# Tuning a minibinder's interface with an oxidoreductase core domain

The target is a pyruvate:ferredoxin oxidoreductase core domain-containing protein from the Terrabacteria group.

Target sequence: MEEHNLRLKKKYDEITKNEVRYELINTDDAEYILVAYGTMARICRSAILTLREEGIKVGMIRPITLWPFPNEAFDKIAKNGKGILVCELSLGQMIQDVKIAVNGRYPIHFYGRAGGIIPEPIEIVKEIKKIKEGKYNE

Starting minibinder sequence: GSFLSYYFKSPEAAYYFAMELQRRIDELEEEIEEGSEEAFYEYQEVYELFYEARRLYYELAAQ

Folding the sequences together gives this model.
């Protein structure tokens, strides 16, 4: 009984191991890293353009698969990075996977929206600026 | 103790359900980009349910 369930788990783990996908966007020189999926990632791409025009070096880890989560992506960002902002159209689910993958190596901040309104890129820009200025909880 | 444990008793069933929810998330993302407020409310529910189904899979697979 337990051996059967263990065999199923191993089978699914092997399948999902080969299906991990993600994209790294401007991460090589990034001071701050956004983490975002789907529609939020599109919004974050626009925010990156604005932030970099203003001289703030921001990149993004974009998971393509939510499961399995691309833990390895967090080993490929700059060791001297100053923080991570997880952006979700929720009150926080993916941030738990990010916390595990990061394992305390970077400060992790959160931006979440619920209630039927998709944020504009300027809201992400403002959030990064708050983090940079030390005003994150304002 | 999730609500899903009433409906799904095998790790395979929980896995397939989570995969269906992930596809639904992606469909809803397209509708949200097209401006559907209704899609955003459903997205929140399905997004939460996806993570619950994933947790149930690991709980059942550990038995």
């Amino acid at each position: 009984m337990e051996e059967h369930n263990l065999r199923l788990k191993k089978k699914y783990d092997e399948i999902t191991k080969n299906e991990v996908r993600y994209e790294l966007i401007n991460t090589d020189d990034a001071e701050y890293i956004l983490v975002a999926y789907g529609t939020m990632a599109r919004i974050c791409r626009s925010a990156i353009l604005t932030l970099r025009e203003e001289g703030i070096k921001v990149g993004m880890i974009r998971p393509i698969t939510l499961w399995p989560f691309p833990n390895e992506a967090f080993d490929k960002i700059a060791k001297n990075g100053k923080g991570i902002l997880v952006c979700e159209l929720s009150l926080g689910q993916m941030i738990q996977d990010v916390k595990i993958a990061v394992n305390g190596r970077y400060p992790i901040h959160f931006y979440g929206r619920a209630g039927g309104i998709i944020p504009e890129p300027i809201e992400i820009v403002k959030e990064i600026k708050k983090i940079k200025e030390g005003k994150y909880n304002e | 103790g999730s609500f899903l444990s009433y409906y799904f008793k095998s790790p395979e069933a929980a896995y397939y359900f989570a995969m269906e929810l992930q596809r639904r998330i992606d469909e809803l993302e397209e509708e949200i980009e097209e401006g559907s407020e209704e899609a955003f409310y459903e997205y929140q529910e399905v997004y939460e349910l996806f993570y619950e189904a994933r947790r149930l899979y690991y709980e059942l697979a550990a038995q």

All structures and binding effects here come from computed models of the complex, not from measurements.

## The rim from target T39 to I118

Step 1. As far as binding goes, E33->Q + Y43->F is predicted to be beneficial. On binder helix 2, E33 lies against target T39 and forms a salt bridge with target R42. The neutral Q33 only touches R42, and binder E29 takes over the bridge. On helix 3, F43 keeps the tyrosine's contact with target L89, a nonpolar partner with no use for a hydroxyl. Either change could explain the gain, and both enter the running best.

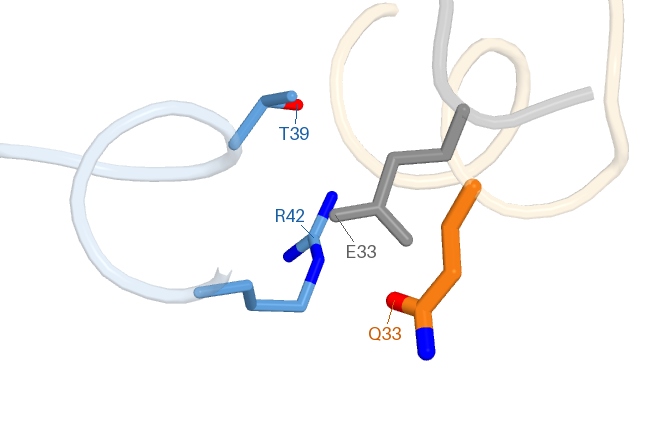
E33->Q beside target T39 and R42, with the old side chain gray, the new one orange and target residues blue. These views use one predicted model apiece and draw its polar contacts as dashes; the discussion ignores those that don't recur across predictions.

Step 2. E29->D is expected to leave the binder holding the target more tightly. The shorter acid gives up the salt bridge to target R42 but still rests on target G38 and T39 and hydrogen-bonds to the T39 backbone and side chain. Binder I25, I32 and Q33 gain contacts with target L66, I118 and T39, respectively, so aspartate may let helix 2 settle closer. D29 is carried forward.

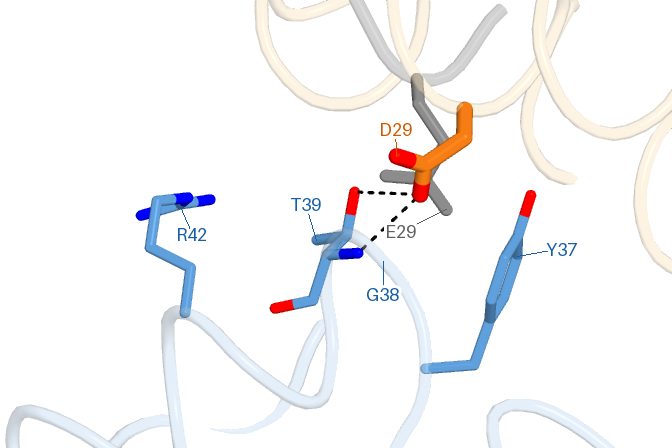
E29->D with target Y37, G38, T39 and R42.

Step 3. When E37->I is modeled, the complex is about as stable as before. E37, on binder helix 3, only grazes target G116, and isoleucine finds no lasting partner, while binder I32 slips off target I118. A hydrophobic side chain probably has little to bury here. The running best stays as it is.

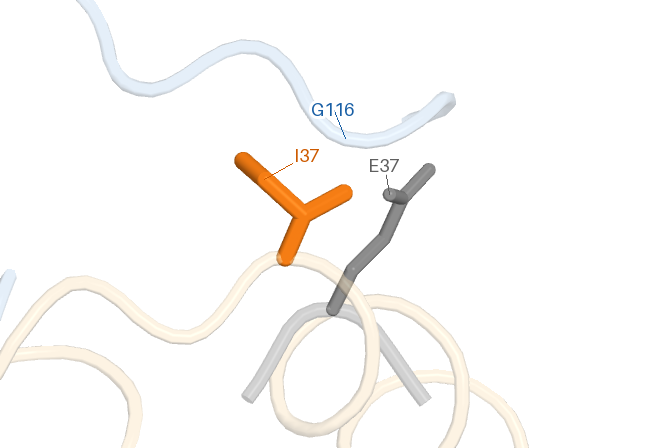
E37->I near target G116.

Step 4. For predicted binding, Y16->E + Q33->D is neutral. Binder position 16 has no stable contact with the target in either form. Whereas Q33 simply leans on target T39, D33 adds a backbone hydrogen bond to it and a salt bridge to target R42. Elsewhere, binder F43 loses target Y37 and binder E48 loses target Q93, which may offset the new bonds. Neither change is kept.

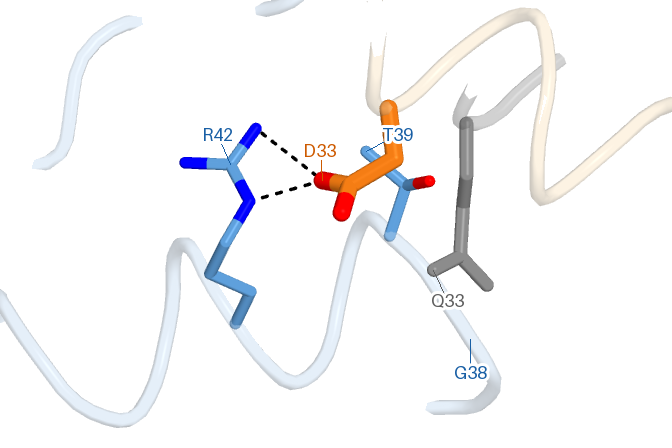
Q33->D with target G38, T39 and R42.

Step 5. Y41->G is expected to leave the binder attached about as tightly. Y41, on helix 3, covers target G115 and G116 and hydrogen-bonds to the G115 backbone. Glycine does none of this, and the contacts do not explain why the loss costs so little. The running best retains Y41.

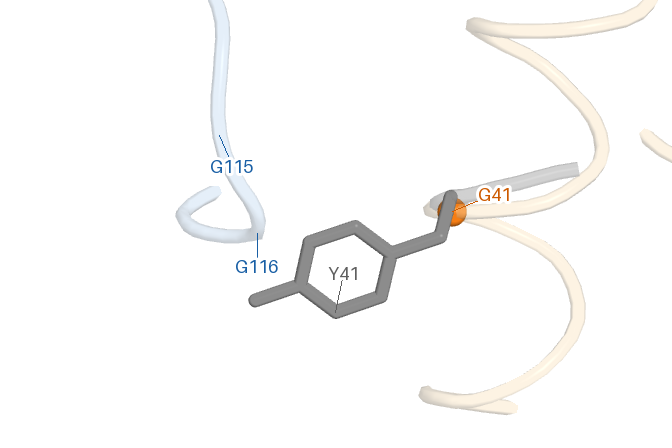
Y41->G beside target G115 and G116.

Step 6. Modeling Y41->H + E48->D leaves the stability of the complex essentially unaffected. H41 touches target G116 but lacks the tyrosine's bond to G115. Further along helix 3, D48 hydrogen-bonds to target S90 and Q93, where E48 only rests against Q93. Binder Q44 gains a bond to the target G116 backbone, but helix 2 loses packing against target T39 and I118. Gains and losses may cancel, and the pair is set aside.

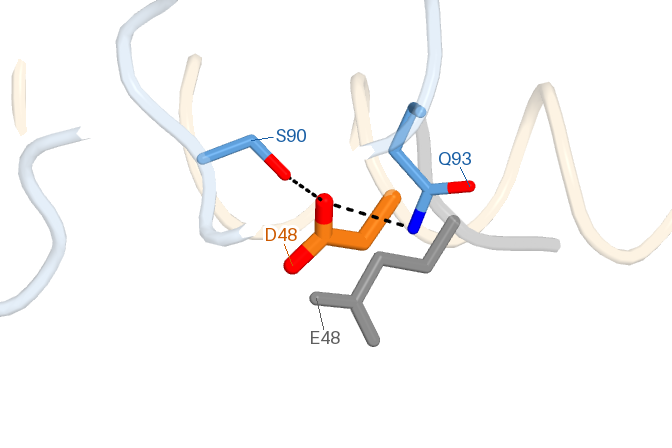
E48->D with target S90 and Q93.

Step 7. In terms of binding, Q33->G + Y41->L is computed to be neutral. G33 replaces the glutamine's packing against target T39 with a backbone hydrogen bond, and L41 retains only a contact with target G115. Together with the earlier steps, this suggests that neither Q33 nor Y41 is essential. The running best is unchanged.

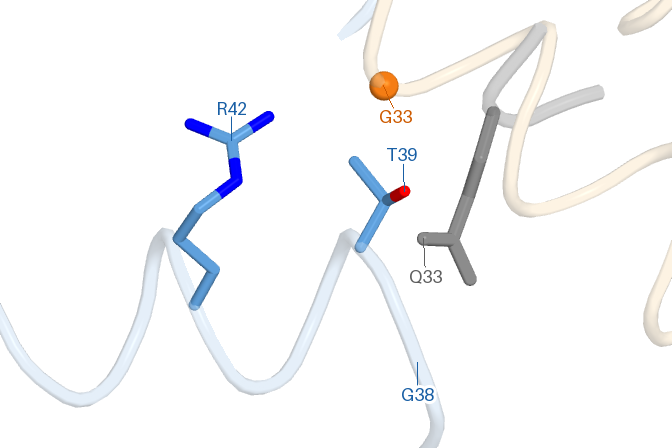
Q33->G near target G38, T39 and R42.

Step 8. Q22->E + F40->L is predicted to tighten the binder's hold on the target. On helix 2, E22 preserves the glutamine's hydrogen bonds to the backbone of target L66 and W67. On helix 3, L40 gives up the phenylalanine's contact with target L89 but stays against target G116, I117 and I118. Binder Q44 gains a hydrogen bond to the G116 backbone, and binder E48 gains one to target S90. A smaller hydrophobic side chain may let these polar neighbors approach the target's loops, although this step alone cannot separate the changes. Both join the running best.

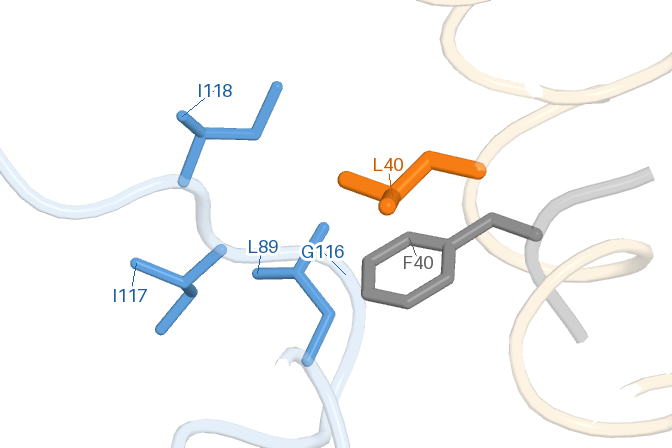
F40->L among target L89, G116, I117 and I118.

## Polar contacts along binder helices 2 and 3

Step 9. With Y16->E modeled alone, the complex is about equally stable. Binder Y16 has no regular partner, whereas E16 reaches target K11 to form a salt bridge, and binder M19 comes against target W67. Charge pairs at the edge of an interface compete with water, which may be why this one adds so little. The change is not adopted.

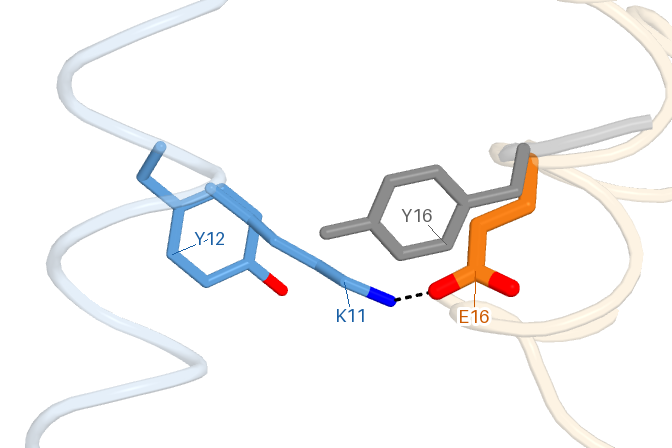
Y16->E near target K11 and Y12.

Step 10. As far as predicted binding goes, the reversal E22->Q is neutral. Both side chains hydrogen-bond to the backbone of target L66 and W67, and glutamine also leans on W67. The charge therefore seems unimportant, which points to F40->L as the likely source of the gain in step 8. The running best keeps E22.

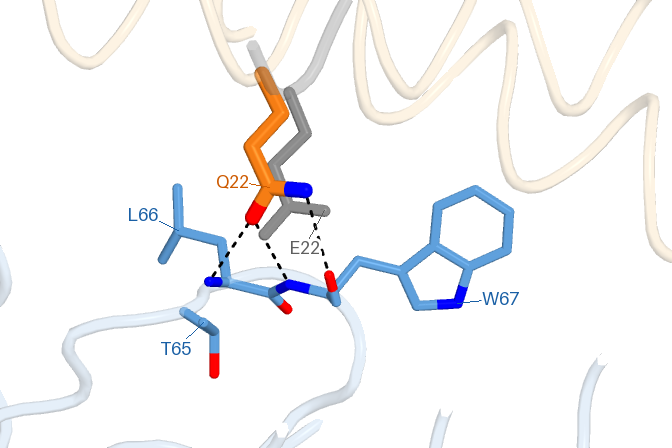
E22->Q beside target T65, L66 and W67.

Step 11. E48->A is expected to leave binding about as tight. Alanine cannot make the glutamate's hydrogen bonds to target S90 and Q93, and only brushes Q93. Other helix 3 contacts shift: binder Y47 gains target L66, for example, while binder F43 loses target L89. The bonds from E48 appear dispensable, but removing them offers no advantage, so E48 stays.

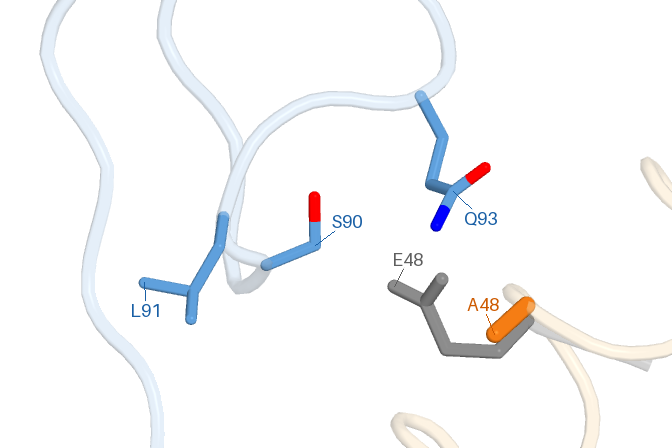
E48->A with target S90, L91 and Q93.

Step 12. When D26->K + Q33->D is modeled, the stability of the complex hardly moves. K26, on helix 2, loses the aspartate's hydrogen bond to target Y37 and merely skims that area. D33 forms a salt bridge with target R42, which Q33 scarcely reaches. The effects might cancel, though the same bridge brings no net gain in step 4 either. Neither change is carried forward.

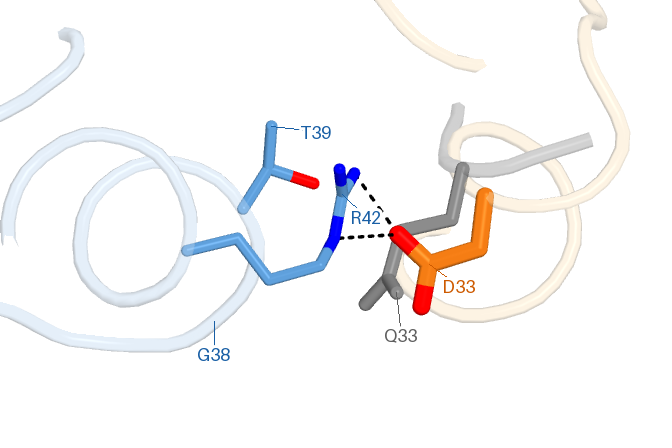
Q33->D facing target G38, T39 and R42.

## The surface around target L66 and W67, and its flanks

Step 13. For binding, F50->Y + R54->F is predicted to be strongly detrimental. On binder helix 3, F50 spans target L66 and W67, while R54 lies against W67 and forms a salt bridge with target D97. Y50 reaches only L66, and F54 keeps the W67 contact but has no charge to offer D97. Binder A18 also loses W67. Poorer coverage of the tryptophan and an unpaired acid are both plausible causes, and the pair is rejected.

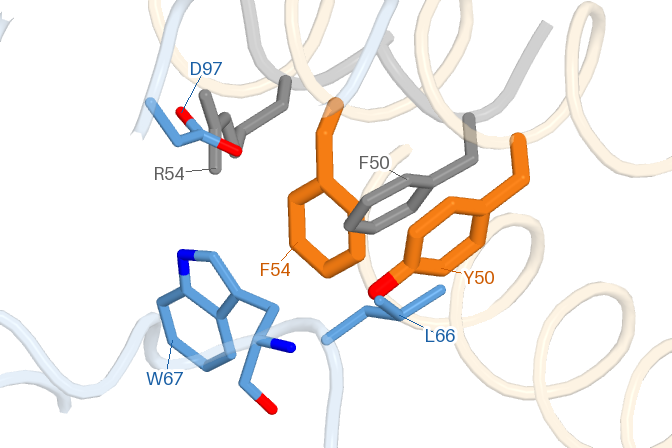
F50->Y + R54->F with target L66, W67 and D97.

Step 14. Y16->E + I32->V is expected to leave the binder's grip much the same. This time E16 hydrogen-bonds to target Y12, where Y16 has no settled contact. V32 sits against target T39 just as isoleucine does, so the slightly smaller branched side chain seems sufficient. The running best takes neither change.

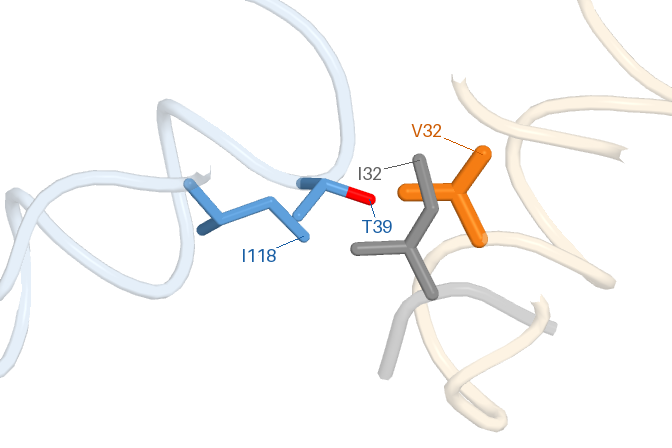
I32->V with target T39 and I118.

Step 15. Modeling A18->M + M19->Y destabilizes the complex. On binder helix 2, M18 touches target W67 as alanine does, while Y19 loses the methionine's glancing contact with that ring. Extra bulk may fit poorly beside W67, but the contacts show no clear cause, and neither change is tested alone. A18 and M19 remain.

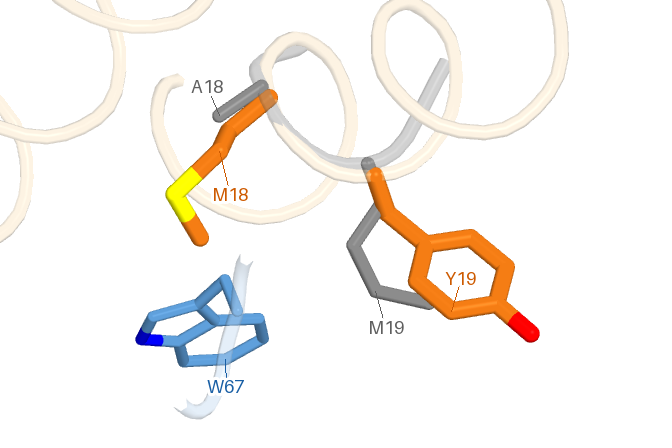
A18->M + M19->Y beside target W67.

Step 16. In its computed effect on binding, A18->L + R54->Y is highly detrimental. Both new side chains still touch target W67, but Y54 offers target D97 a hydrogen bond in place of a salt bridge. Binder I25 also loses target L66, and binder E48 loses its bond to target S90. This step shares the loss of R54 with step 13 and a larger residue 18 with step 15, so both features are suspect. The pair is discarded.

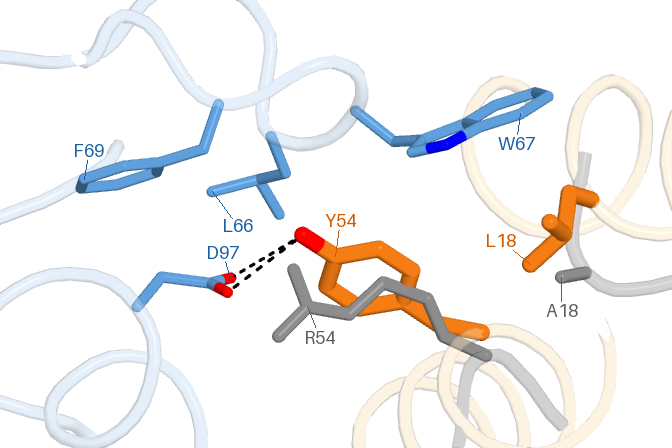
A18->L + R54->Y with target L66, W67, F69 and D97.

Step 17. F43->K + F50->M is predicted to leave the binder holding the target far less tightly. In the running best, F43 lies against target Y37 and L89, and F50 against target L66 and W67. The variant cannot be placed reliably on the target, so its contacts are unknown. Lysine would bring a charge to a largely nonpolar patch, and methionine would replace a flat ring with a flexible chain. Either could be responsible, and neither is kept.

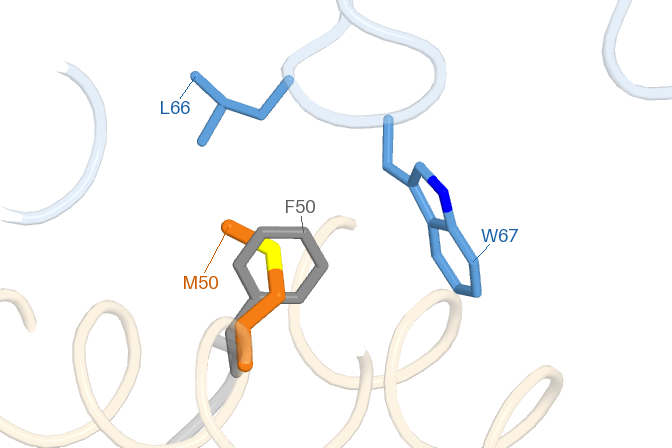
F50->M near target L66 and W67, with the variant laid onto the earlier design's pose.

## The interface as a whole

The best design overall comes from step 8 and carries Q22->E + E29->D + E33->Q + F40->L + Y43->F. Its interface is modeled with confidence, and it is predicted to bind far better than the starting design.

Final sequence: GSFLSYYFKSPEAAYYFAMELERRIDELDEEIQEGSEEALYEFQEVYELFYEARRLYYELAAQ

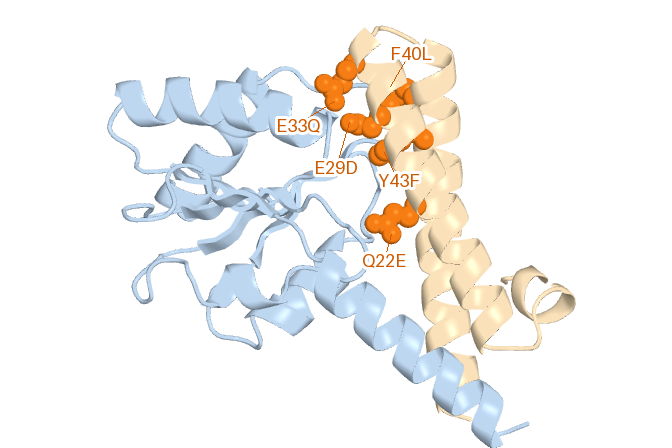
The final complex, with the target pale blue, the binder pale orange and the side chains that differ from the start as orange spheres.

The predictions favor a binder that surrounds target L66 and W67 with a small residue at 18, phenylalanine at 50 and arginine at 54, the last also pairing with target D97. These preferences are inferred from paired changes. Binder Y15, Y57 and Y58 also contact W67, and binder Q44 and Y47 hydrogen-bond to the target's loop backbone and E88, respectively, though none of these is varied.

Toward the rim, the models favor a short aspartate at binder position 29 to bond with target T39, and leucine at 40 against target G116 to I118. Phenylalanine suits position 43, although its benefit cannot be separated from that of Q33. At 22, either glutamate or glutamine can bond to the target backbone.

Binder positions 16, 37, 41 and 48 tolerate the substitutions tried, and added salt bridges to target K11 or R42 bring no predicted net gain. The predictions argue against designs that add bulk at binder positions 18 and 19, trade R54 for an aromatic residue, or replace the rings at 43 and 50 with charged or flexible side chains.